# Edits to an antibody Fv against a Pseudomonas peptidase

The target is a peptidase from Pseudomonas, possibly a single domain of it: MPLTRPNQQLRRDLKEAAALLKWSGVDLIQAAVRLSEAGQEAEAGELLKIAASYQDAEDKLAGYAEEVKAGRIVRGEG

The starting Fv, numbered sequentially along each chain, is: VH: QITLKESGPTLVKPTQTLTLTCTFSGFSLSTSRVLISWIRQPPGKALEWLALIPGGYAKYNNPSLKSRLTVTKDTSKNQVVLTMTNMDPVDTATYYCARPTFPLLFIYWGQGTLVTVSS VL: DIQMTQSPSSLSTSVGDRVTITCRASQGISDDLAWYQQKPGKAPKLLIYEASDLESGVASRFSGSGSGTDFTFTISSLQPEDVATYFCQQYASLPTTFGQGTKLEIK

Computed backbone of the complex, before any changes:
Amino acid sequence: MPLTRPNQQLRRDLKEAAALLKWSGVDLIQAAVRLSEAGQEAEAGELLKIAASYQDAEDKLAGYAEEVKAGRIVRGEG
Amino acid sequence: QITLKESGPTLVKPTQTLTLTCTFSGFSLSTSRVLISWIRQPPGKALEWLALIPGGYAKYNNPSLKSRLTVTKDTSKNQVVLTMTNMDPVDTATYYCARPTFPLLFIYWGQGTLVTVSS
Amino acid sequence: DIQMTQSPSSLSTSVGDRVTITCRASQGISDDLAWYQQKPGKAPKLLIYEASDLESGVASRFSGSGSGTDFTFTISSLQPEDVATYFCQQYASLPTTFGQGTKLEIK
Repeated sequence: MPLTRPNQQLRRDLKEAAALLKWSGVDLIQAAVRLSEAGQEAEAGELLKIAASYQDAEDKLAGYAEEVKAGRIVRGEG
Repeated sequence: QITLKESGPTLVKPTQTLTLTCTFSGFSLSTSRVLISWIRQPPGKALEWLALIPGGYAKYNNPSLKSRLTVTKDTSKNQVVLTMTNMDPVDTATYYCARPTFPLLFIYWGQGTLVTVSS
Repeated sequence: DIQMTQSPSSLSTSVGDRVTITCRASQGISDDLAWYQQKPGKAPKLLIYEASDLESGVASRFSGSGSGTDFTFTISSLQPEDVATYFCQQYASLPTTFGQGTKLEIK
């Protein structure tokens, strides 16, 4: 069943935010590798921790997007 | 209103480096976590995705072109720059910049710029 | 890379006719498929995403269906302004890839 316009937009917003977290997390991991190669292991470790928290947030938002698609999360007509 | 515009040379000789600039209005690269993509279309052929810019460290380049592409952001100028080395006549195409929503849906497009690679 | 194959490559039909275009992915992409309209000399316009969701401002005569590897794009009643090339895009994985297009003309 097609989603209403508000729920289509909500799902799109959730997927966009999840994807931004995904790509930003990859960017942080690559920066951490560069720091480690430069001998800055403590700073590299901090970036890896942040990247891991981005992965957790991405998973939650992607899950919410699927619940919107399934009708378990609903935005009112406004 | 969100707009994107490609600028750069329209004629490039084989082996030269192409530099194209995408300039934005209606949103800011400095205050938004906005993704920008480069896409090209050879005359009469399918669109080919080139690159995606979420951040400065990650390279999300099409693997078929990865060693030839560099994409950078200039947030102070609200611009993204595509550099493509060792141009060849097969690279003749209309080059677009586009702002996707995720998951990689291209809603906002520039007008495109035709780049011809010829001796 | 996921290959996207469209059929037919071109189609000539009459105003008011139902138009059907298909797109097949070389591996499963769930419903991460979009359809675009492109007129000569213009940038593509997004019509449908998630296989079946109509983009805002797009006429209701456009529709899409499918999941997995086989997808269908339909124009219920062709209008003169629908003359264009239509193509699909998978966005399940990088690199995102596009079908070769279907050129739609009016007889």

None of these designs has been made or tested, and all structures and binding outcomes are computed predictions.

## Light D53E

The light-chain edit D53E is predicted to make no real difference, so the starting Fv remains the working design. Glutamate keeps the charge of this CDR-L2 residue and lengthens its reach, but neither version can be placed reliably on the target, leaving no contacts to compare.

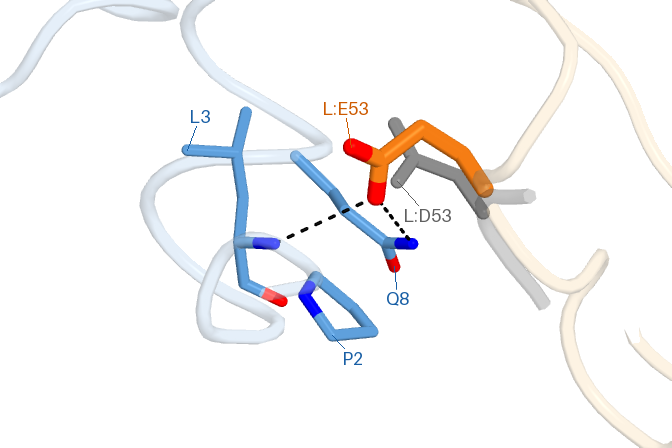
Light D53E with target Pro2, Leu3 and Gln8, showing the old side chain in gray, the new in orange and target residues in blue. Dashes in these pictures mark polar contacts in a single prediction; the text goes by what most predictions agree on, which may be fewer bonds.

## Heavy R33L

With heavy R33L, the Fv is expected to be a stronger binder and becomes the working design. A binding pose now emerges, with Leu33 in CDR-H1 grazing target Leu20. So faint a contact explains little, although an uncharged side chain may suit this nonpolar spot better than arginine.

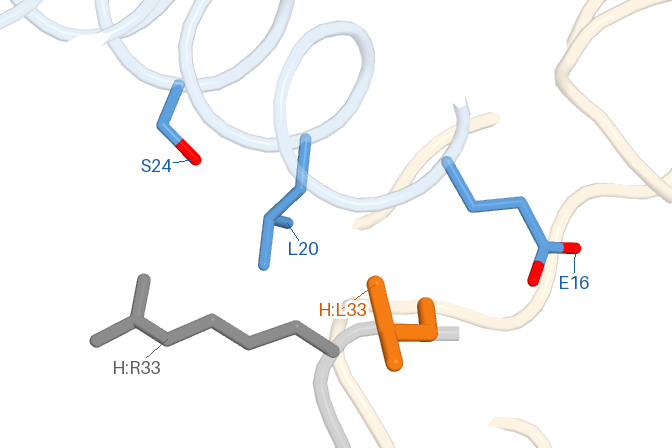
Heavy R33L with target Glu16, Leu20 and Ser24.

## Heavy G56K and F102Y

Together, heavy G56K and F102Y are predicted to be advantageous, and both are kept. In CDR-H2, Gly56 only brushes target Asp27, whereas Lys56 makes a backbone hydrogen bond to it. In CDR-H3, Phe102 lies against target Arg12 and Lys15, while Tyr102 rests on Glu16. Heavy Leu33 also settles against target Trp23 and Ser24, and heavy Pro54 against Trp23. This suggests a broadly closer fit, for which neither edit can be credited alone.

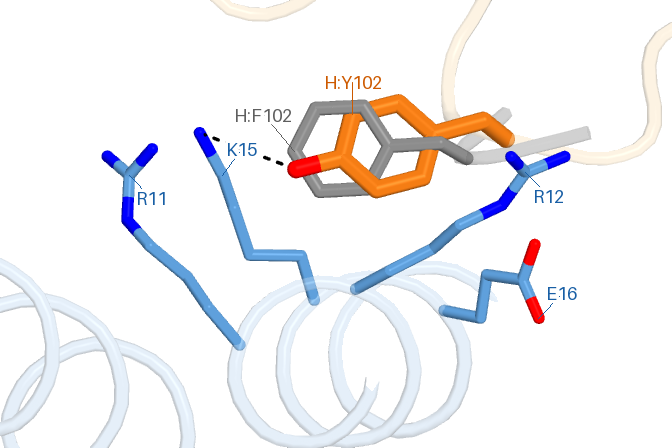
Heavy F102Y with target Arg11, Arg12, Lys15 and Glu16.

## Heavy L35V

Heavy L35V is predicted to be tolerated, without gain, and is not adopted. Leu35 in CDR-H1 sits against target Trp23, which the shorter valine scarcely reaches. Heavy Leu33 also loses its packing with Trp23, and heavy Tyr60 with target Val26, so this hydrophobic patch appears to allow some loosening.

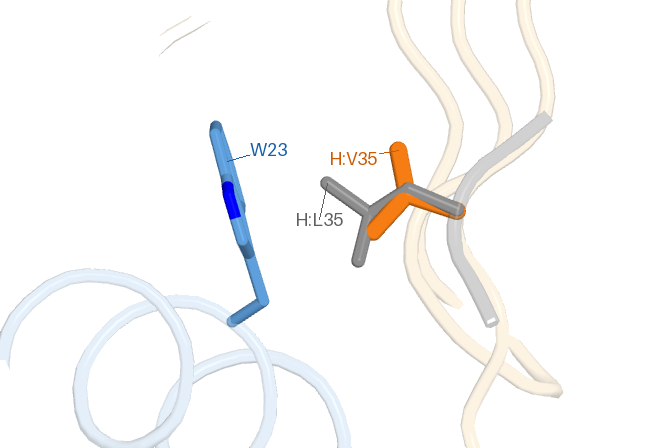
Heavy L35V with target Trp23.

## Heavy K56Y and Y57H

The variant with heavy K56Y and Y57H is expected to be a far weaker binder and is discarded. In the working design, both positions make backbone hydrogen bonds to target Asp27, and Tyr57 lies along target Asp27, Gln30, Ala31 and Arg34. The variant has no dependable pose. The smaller histidine may cover this helical surface poorly, or a ring at position 56 may disturb the loop; the round cannot separate the two.

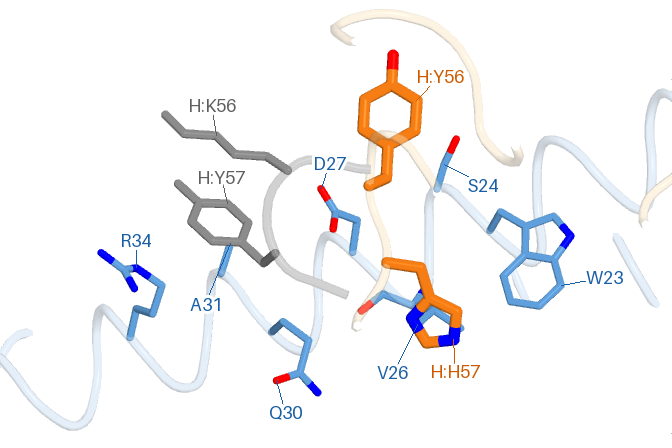
Heavy K56Y and Y57H laid onto the earlier design's pose, with target residues including Asp27, Gln30, Ala31 and Arg34.

## Heavy P103T

Heavy P103T is predicted to be highly advantageous and enters the working design. Pro103 in CDR-H3 only skims target Ala19. Thr103 fits against target Lys15 and Glu16 and hydrogen-bonds to Glu16 through both backbone and side chain. Proline has neither an amide hydrogen nor a hydroxyl to offer a carboxylate, which probably explains much of the difference.

Nearby, heavy Thr101 gains a hydrogen bond to Glu16, and heavy Tyr102 exchanges its packing there for a backbone hydrogen bond. Light Asp53 gains a hydrogen bond to target Gln8, while heavy Tyr60 leaves target Val26.

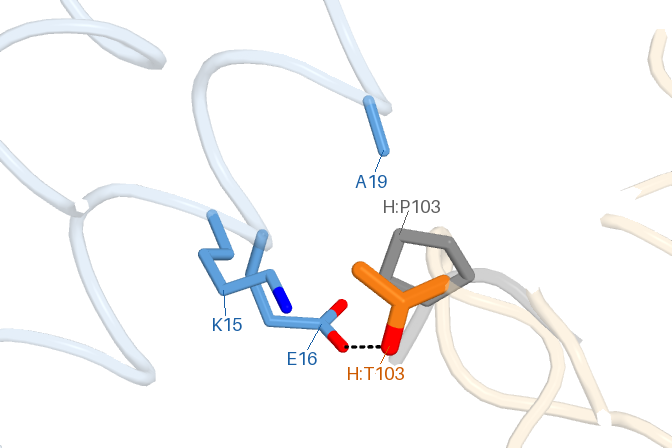
Heavy P103T with target Lys15, Glu16 and Ala19.

## Light E50Q

Predicted binding is about the same after light E50Q, and Glu50 stays. This CDR-L2 glutamate forms salt bridges with target Arg11 and Lys15. Neutral glutamine loses them but still leans on Lys15, and a new hydrogen bond from light Ser30 to target Lys69 may partly compensate.

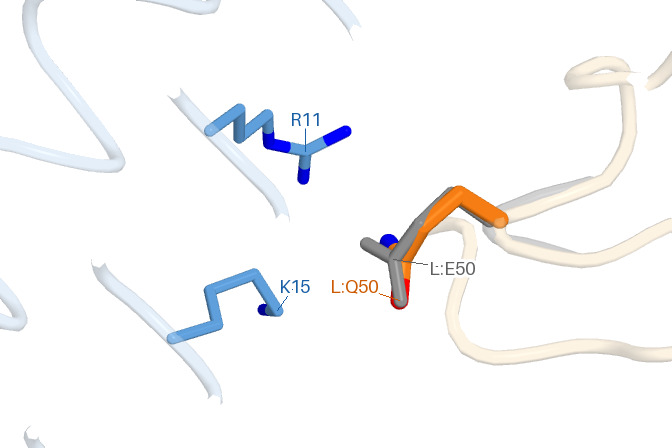
Light E50Q with target Arg11 and Lys15.

## Heavy K56I

Heavy K56I is predicted to be tolerated, leaving the working design as it is. Isoleucine preserves the backbone hydrogen bond to target Asp27, suggesting that lysine's charge contributes little despite the acidic neighbour.

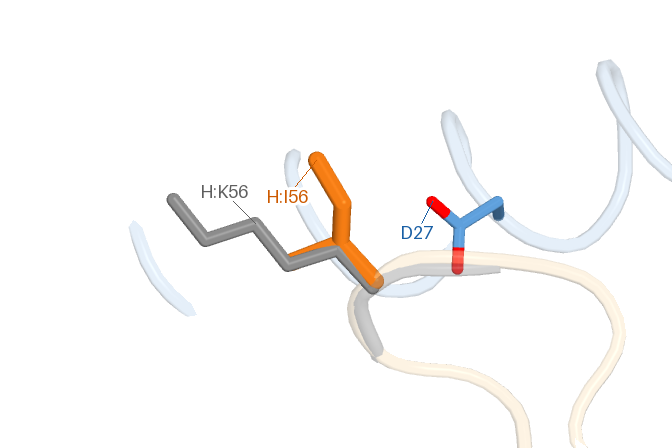
Heavy K56I with target Asp27.

## Heavy K56E and T103P

Combining heavy K56E with T103P is predicted to be severely damaging, and neither is kept. Glu56 retains the backbone bond to target Asp27. Pro103 rests on target Ala19, giving up threonine's contacts with Lys15 and Glu16, hydrogen bonds included. Heavy Leu33 loses its packing with target Trp23, while heavy Ala58 meets target Val26. Reversal of P103T is the likely main cause, although repulsion between heavy Glu56 and target Asp27 cannot be excluded.

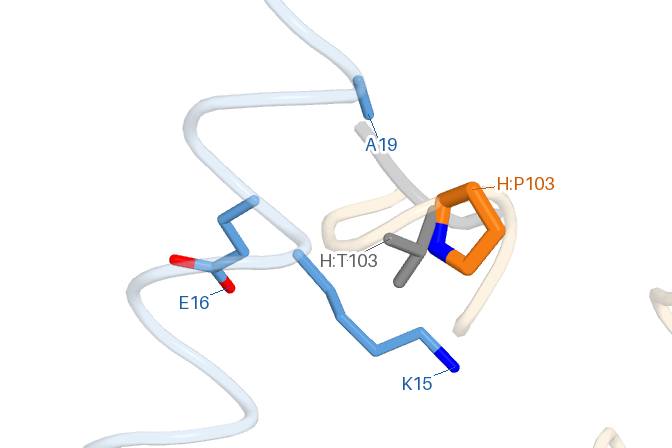
Heavy T103P with target Lys15, Glu16 and Ala19.

## Heavy K56R

With heavy K56R, the Fv is expected to be neither a stronger nor a weaker binder, so Lys56 remains. The backbone bond to target Asp27 persists again, consistent with a contact that needs no particular side chain.

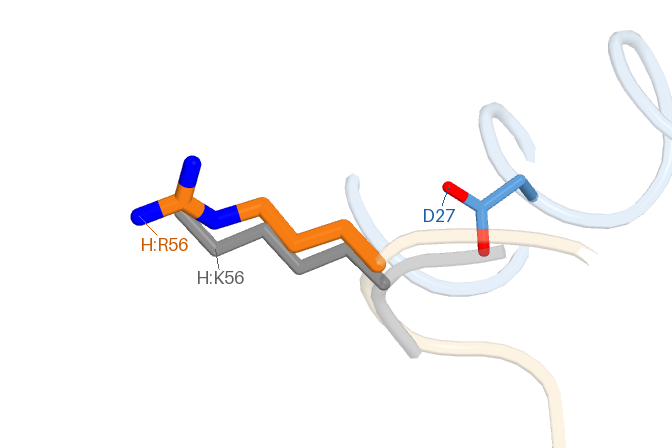
Heavy K56R with target Asp27.

## Heavy T101S

Heavy T101S is predicted to be tolerated but is not carried forward. Serine loses threonine's packing against target Glu16 yet keeps the hydrogen bond, which implies that the hydroxyl matters more than the methyl group.

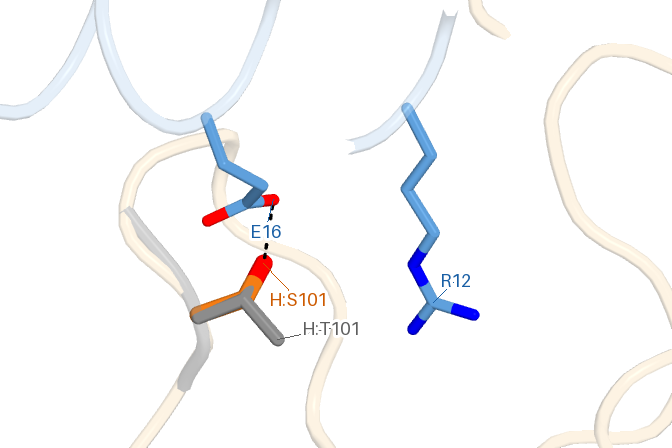
Heavy T101S with target Arg12 and Glu16.

## Light D32I

Light D32I leaves expected binding essentially unchanged and is set aside. Asp32 in CDR-L1 forms a salt bridge with target Lys15, which isoleucine hardly contacts. The loss may be cheap because light Glu50 also pairs with that lysine.

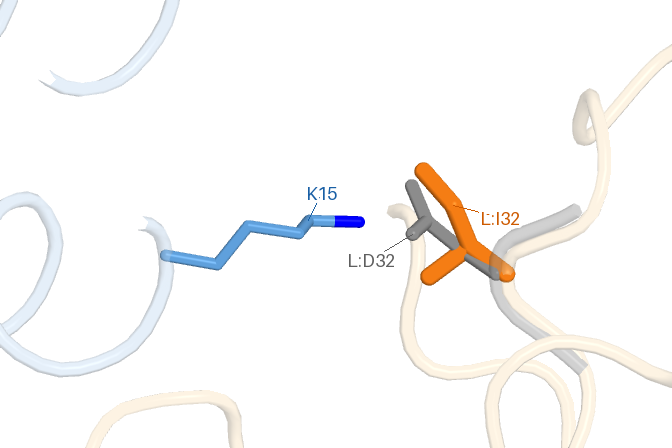
Light D32I with target Lys15.

## Light E55D

The light E55D edit is predicted to be neutral, and Glu55 is retained. This CDR-L2 glutamate reaches target Arg12 to form a salt bridge, whereas the shorter aspartate makes no lasting target contact. The bridge may be worth little, as is common when charges must shed water to pair.

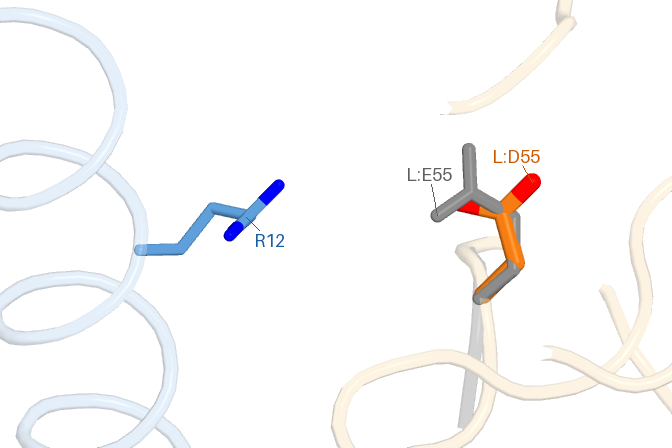
Light E55D with target Arg12.

## Heavy T101H

The heavy T101H variant is expected to be a weaker binder and is rejected. Histidine still touches target Glu16, but hydrogen-bonds to target Arg12 instead. New packing of heavy Tyr60 on target Val26 and heavy Leu104 on target Trp23 does not make up the difference. Given that serine is tolerated, the lost bond to Glu16 is a plausible cause, perhaps along with the ring's bulk.

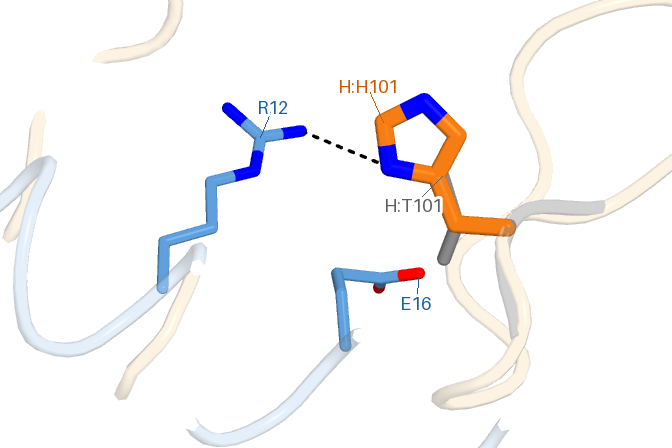
Heavy T101H with target Arg12 and Glu16.

## Light Y49L and E55D

As a pair, light Y49L and E55D are predicted to be tolerated, and the working design is unchanged. Leucine at framework position 49 lies against target Arg12 as tyrosine does, while Asp55 again forfeits the salt bridge. Arg12 instead pairs with light Glu50 and hydrogen-bonds to heavy Thr103, which loses its backbone bond to target Glu16. Light Ser30 gains a hydrogen bond to target Lys69. These exchanges appear to balance.

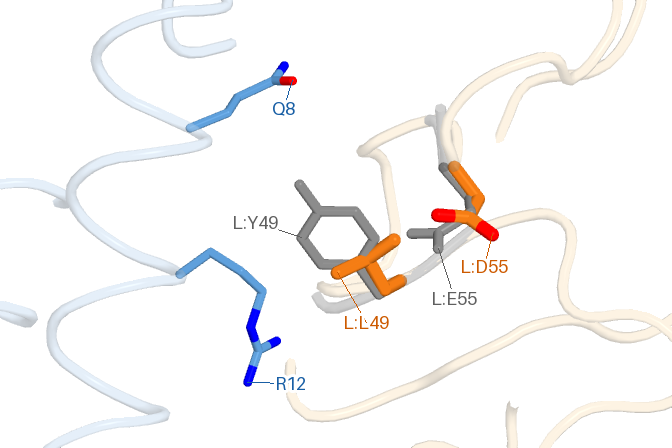
Light Y49L and E55D with target Gln8 and Arg12.

## Heavy Y102N

Heavy Y102N is expected to give a comparable binder and is not adopted. Asparagine keeps the backbone hydrogen bonds to target Glu16 and Trp23 and the packing with Ala19 and Leu20. It loses tyrosine's packing against Trp23, but adds a hydrogen bond to the backbone of Glu16 that may offset this.

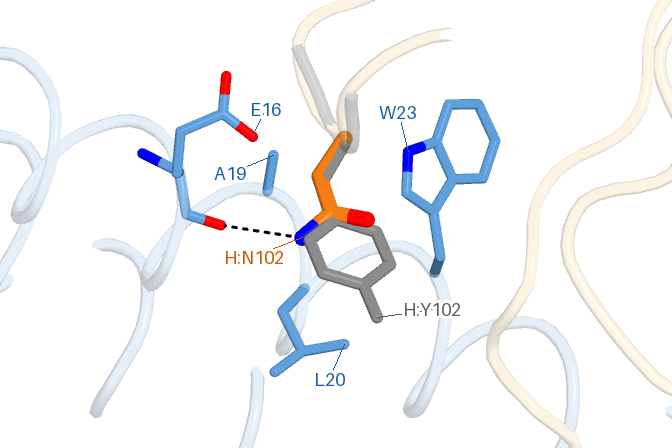
Heavy Y102N with target Glu16, Ala19, Leu20 and Trp23.

## Heavy R33L, G56K, F102Y and P103T combined

The best design carries these four heavy-chain edits and the original light chain. Its interface is modelled with confidence, and it is expected to be a far stronger binder than the starting Fv.

Its sequence is: VH: QITLKESGPTLVKPTQTLTLTCTFSGFSLSTSLVLISWIRQPPGKALEWLALIPGKYAKYNNPSLKSRLTVTKDTSKNQVVLTMTNMDPVDTATYYCARPTYTLLFIYWGQGTLVTVSS VL: DIQMTQSPSSLSTSVGDRVTITCRASQGISDDLAWYQQKPGKAPKLLIYEASDLESGVASRFSGSGSGTDFTFTISSLQPEDVATYFCQQYASLPTTFGQGTKLEIK

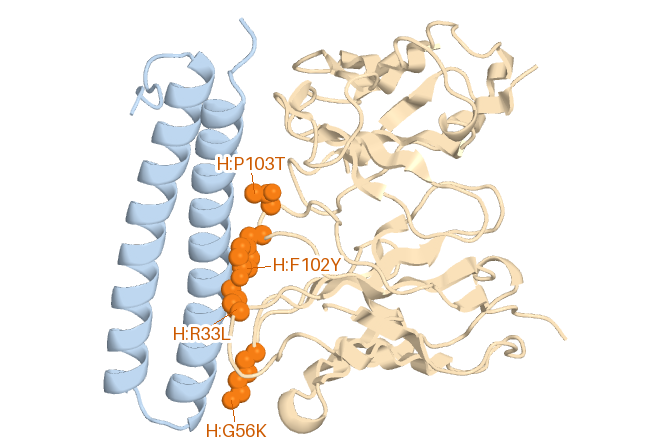
The final complex, with the target in pale blue, the binder in pale orange and side chains that differ from the start as orange spheres.

Above all, the predictions favor hydrogen-bond donors from CDR-H3 around target Glu16: threonine at heavy 103, a small hydroxyl side chain at heavy 101, and the backbone of heavy 102, where tyrosine and asparagine both serve. They also favor hydrophobic cover for target Trp23 from heavy Leu33, Leu35, Leu52, Pro54 and Tyr60, with Leu33 extending to target Leu20. Heavy 56 to 58 hold target Asp27 through backbone bonds, with lysine, arginine or isoleucine acceptable at 56 and Tyr57 lying along the helix.

Light Asp31, Asp32, Glu50 and Glu55 complement the basic target residues Arg11, Arg12, Lys15 and Lys69, although the salt bridges from light 32, 50 or 55 can be lost, one position at a time, at little predicted cost. The predictions disfavor proline at heavy 103, histidine at heavy 101, arginine at heavy 33, and heavy K56Y combined with Y57H.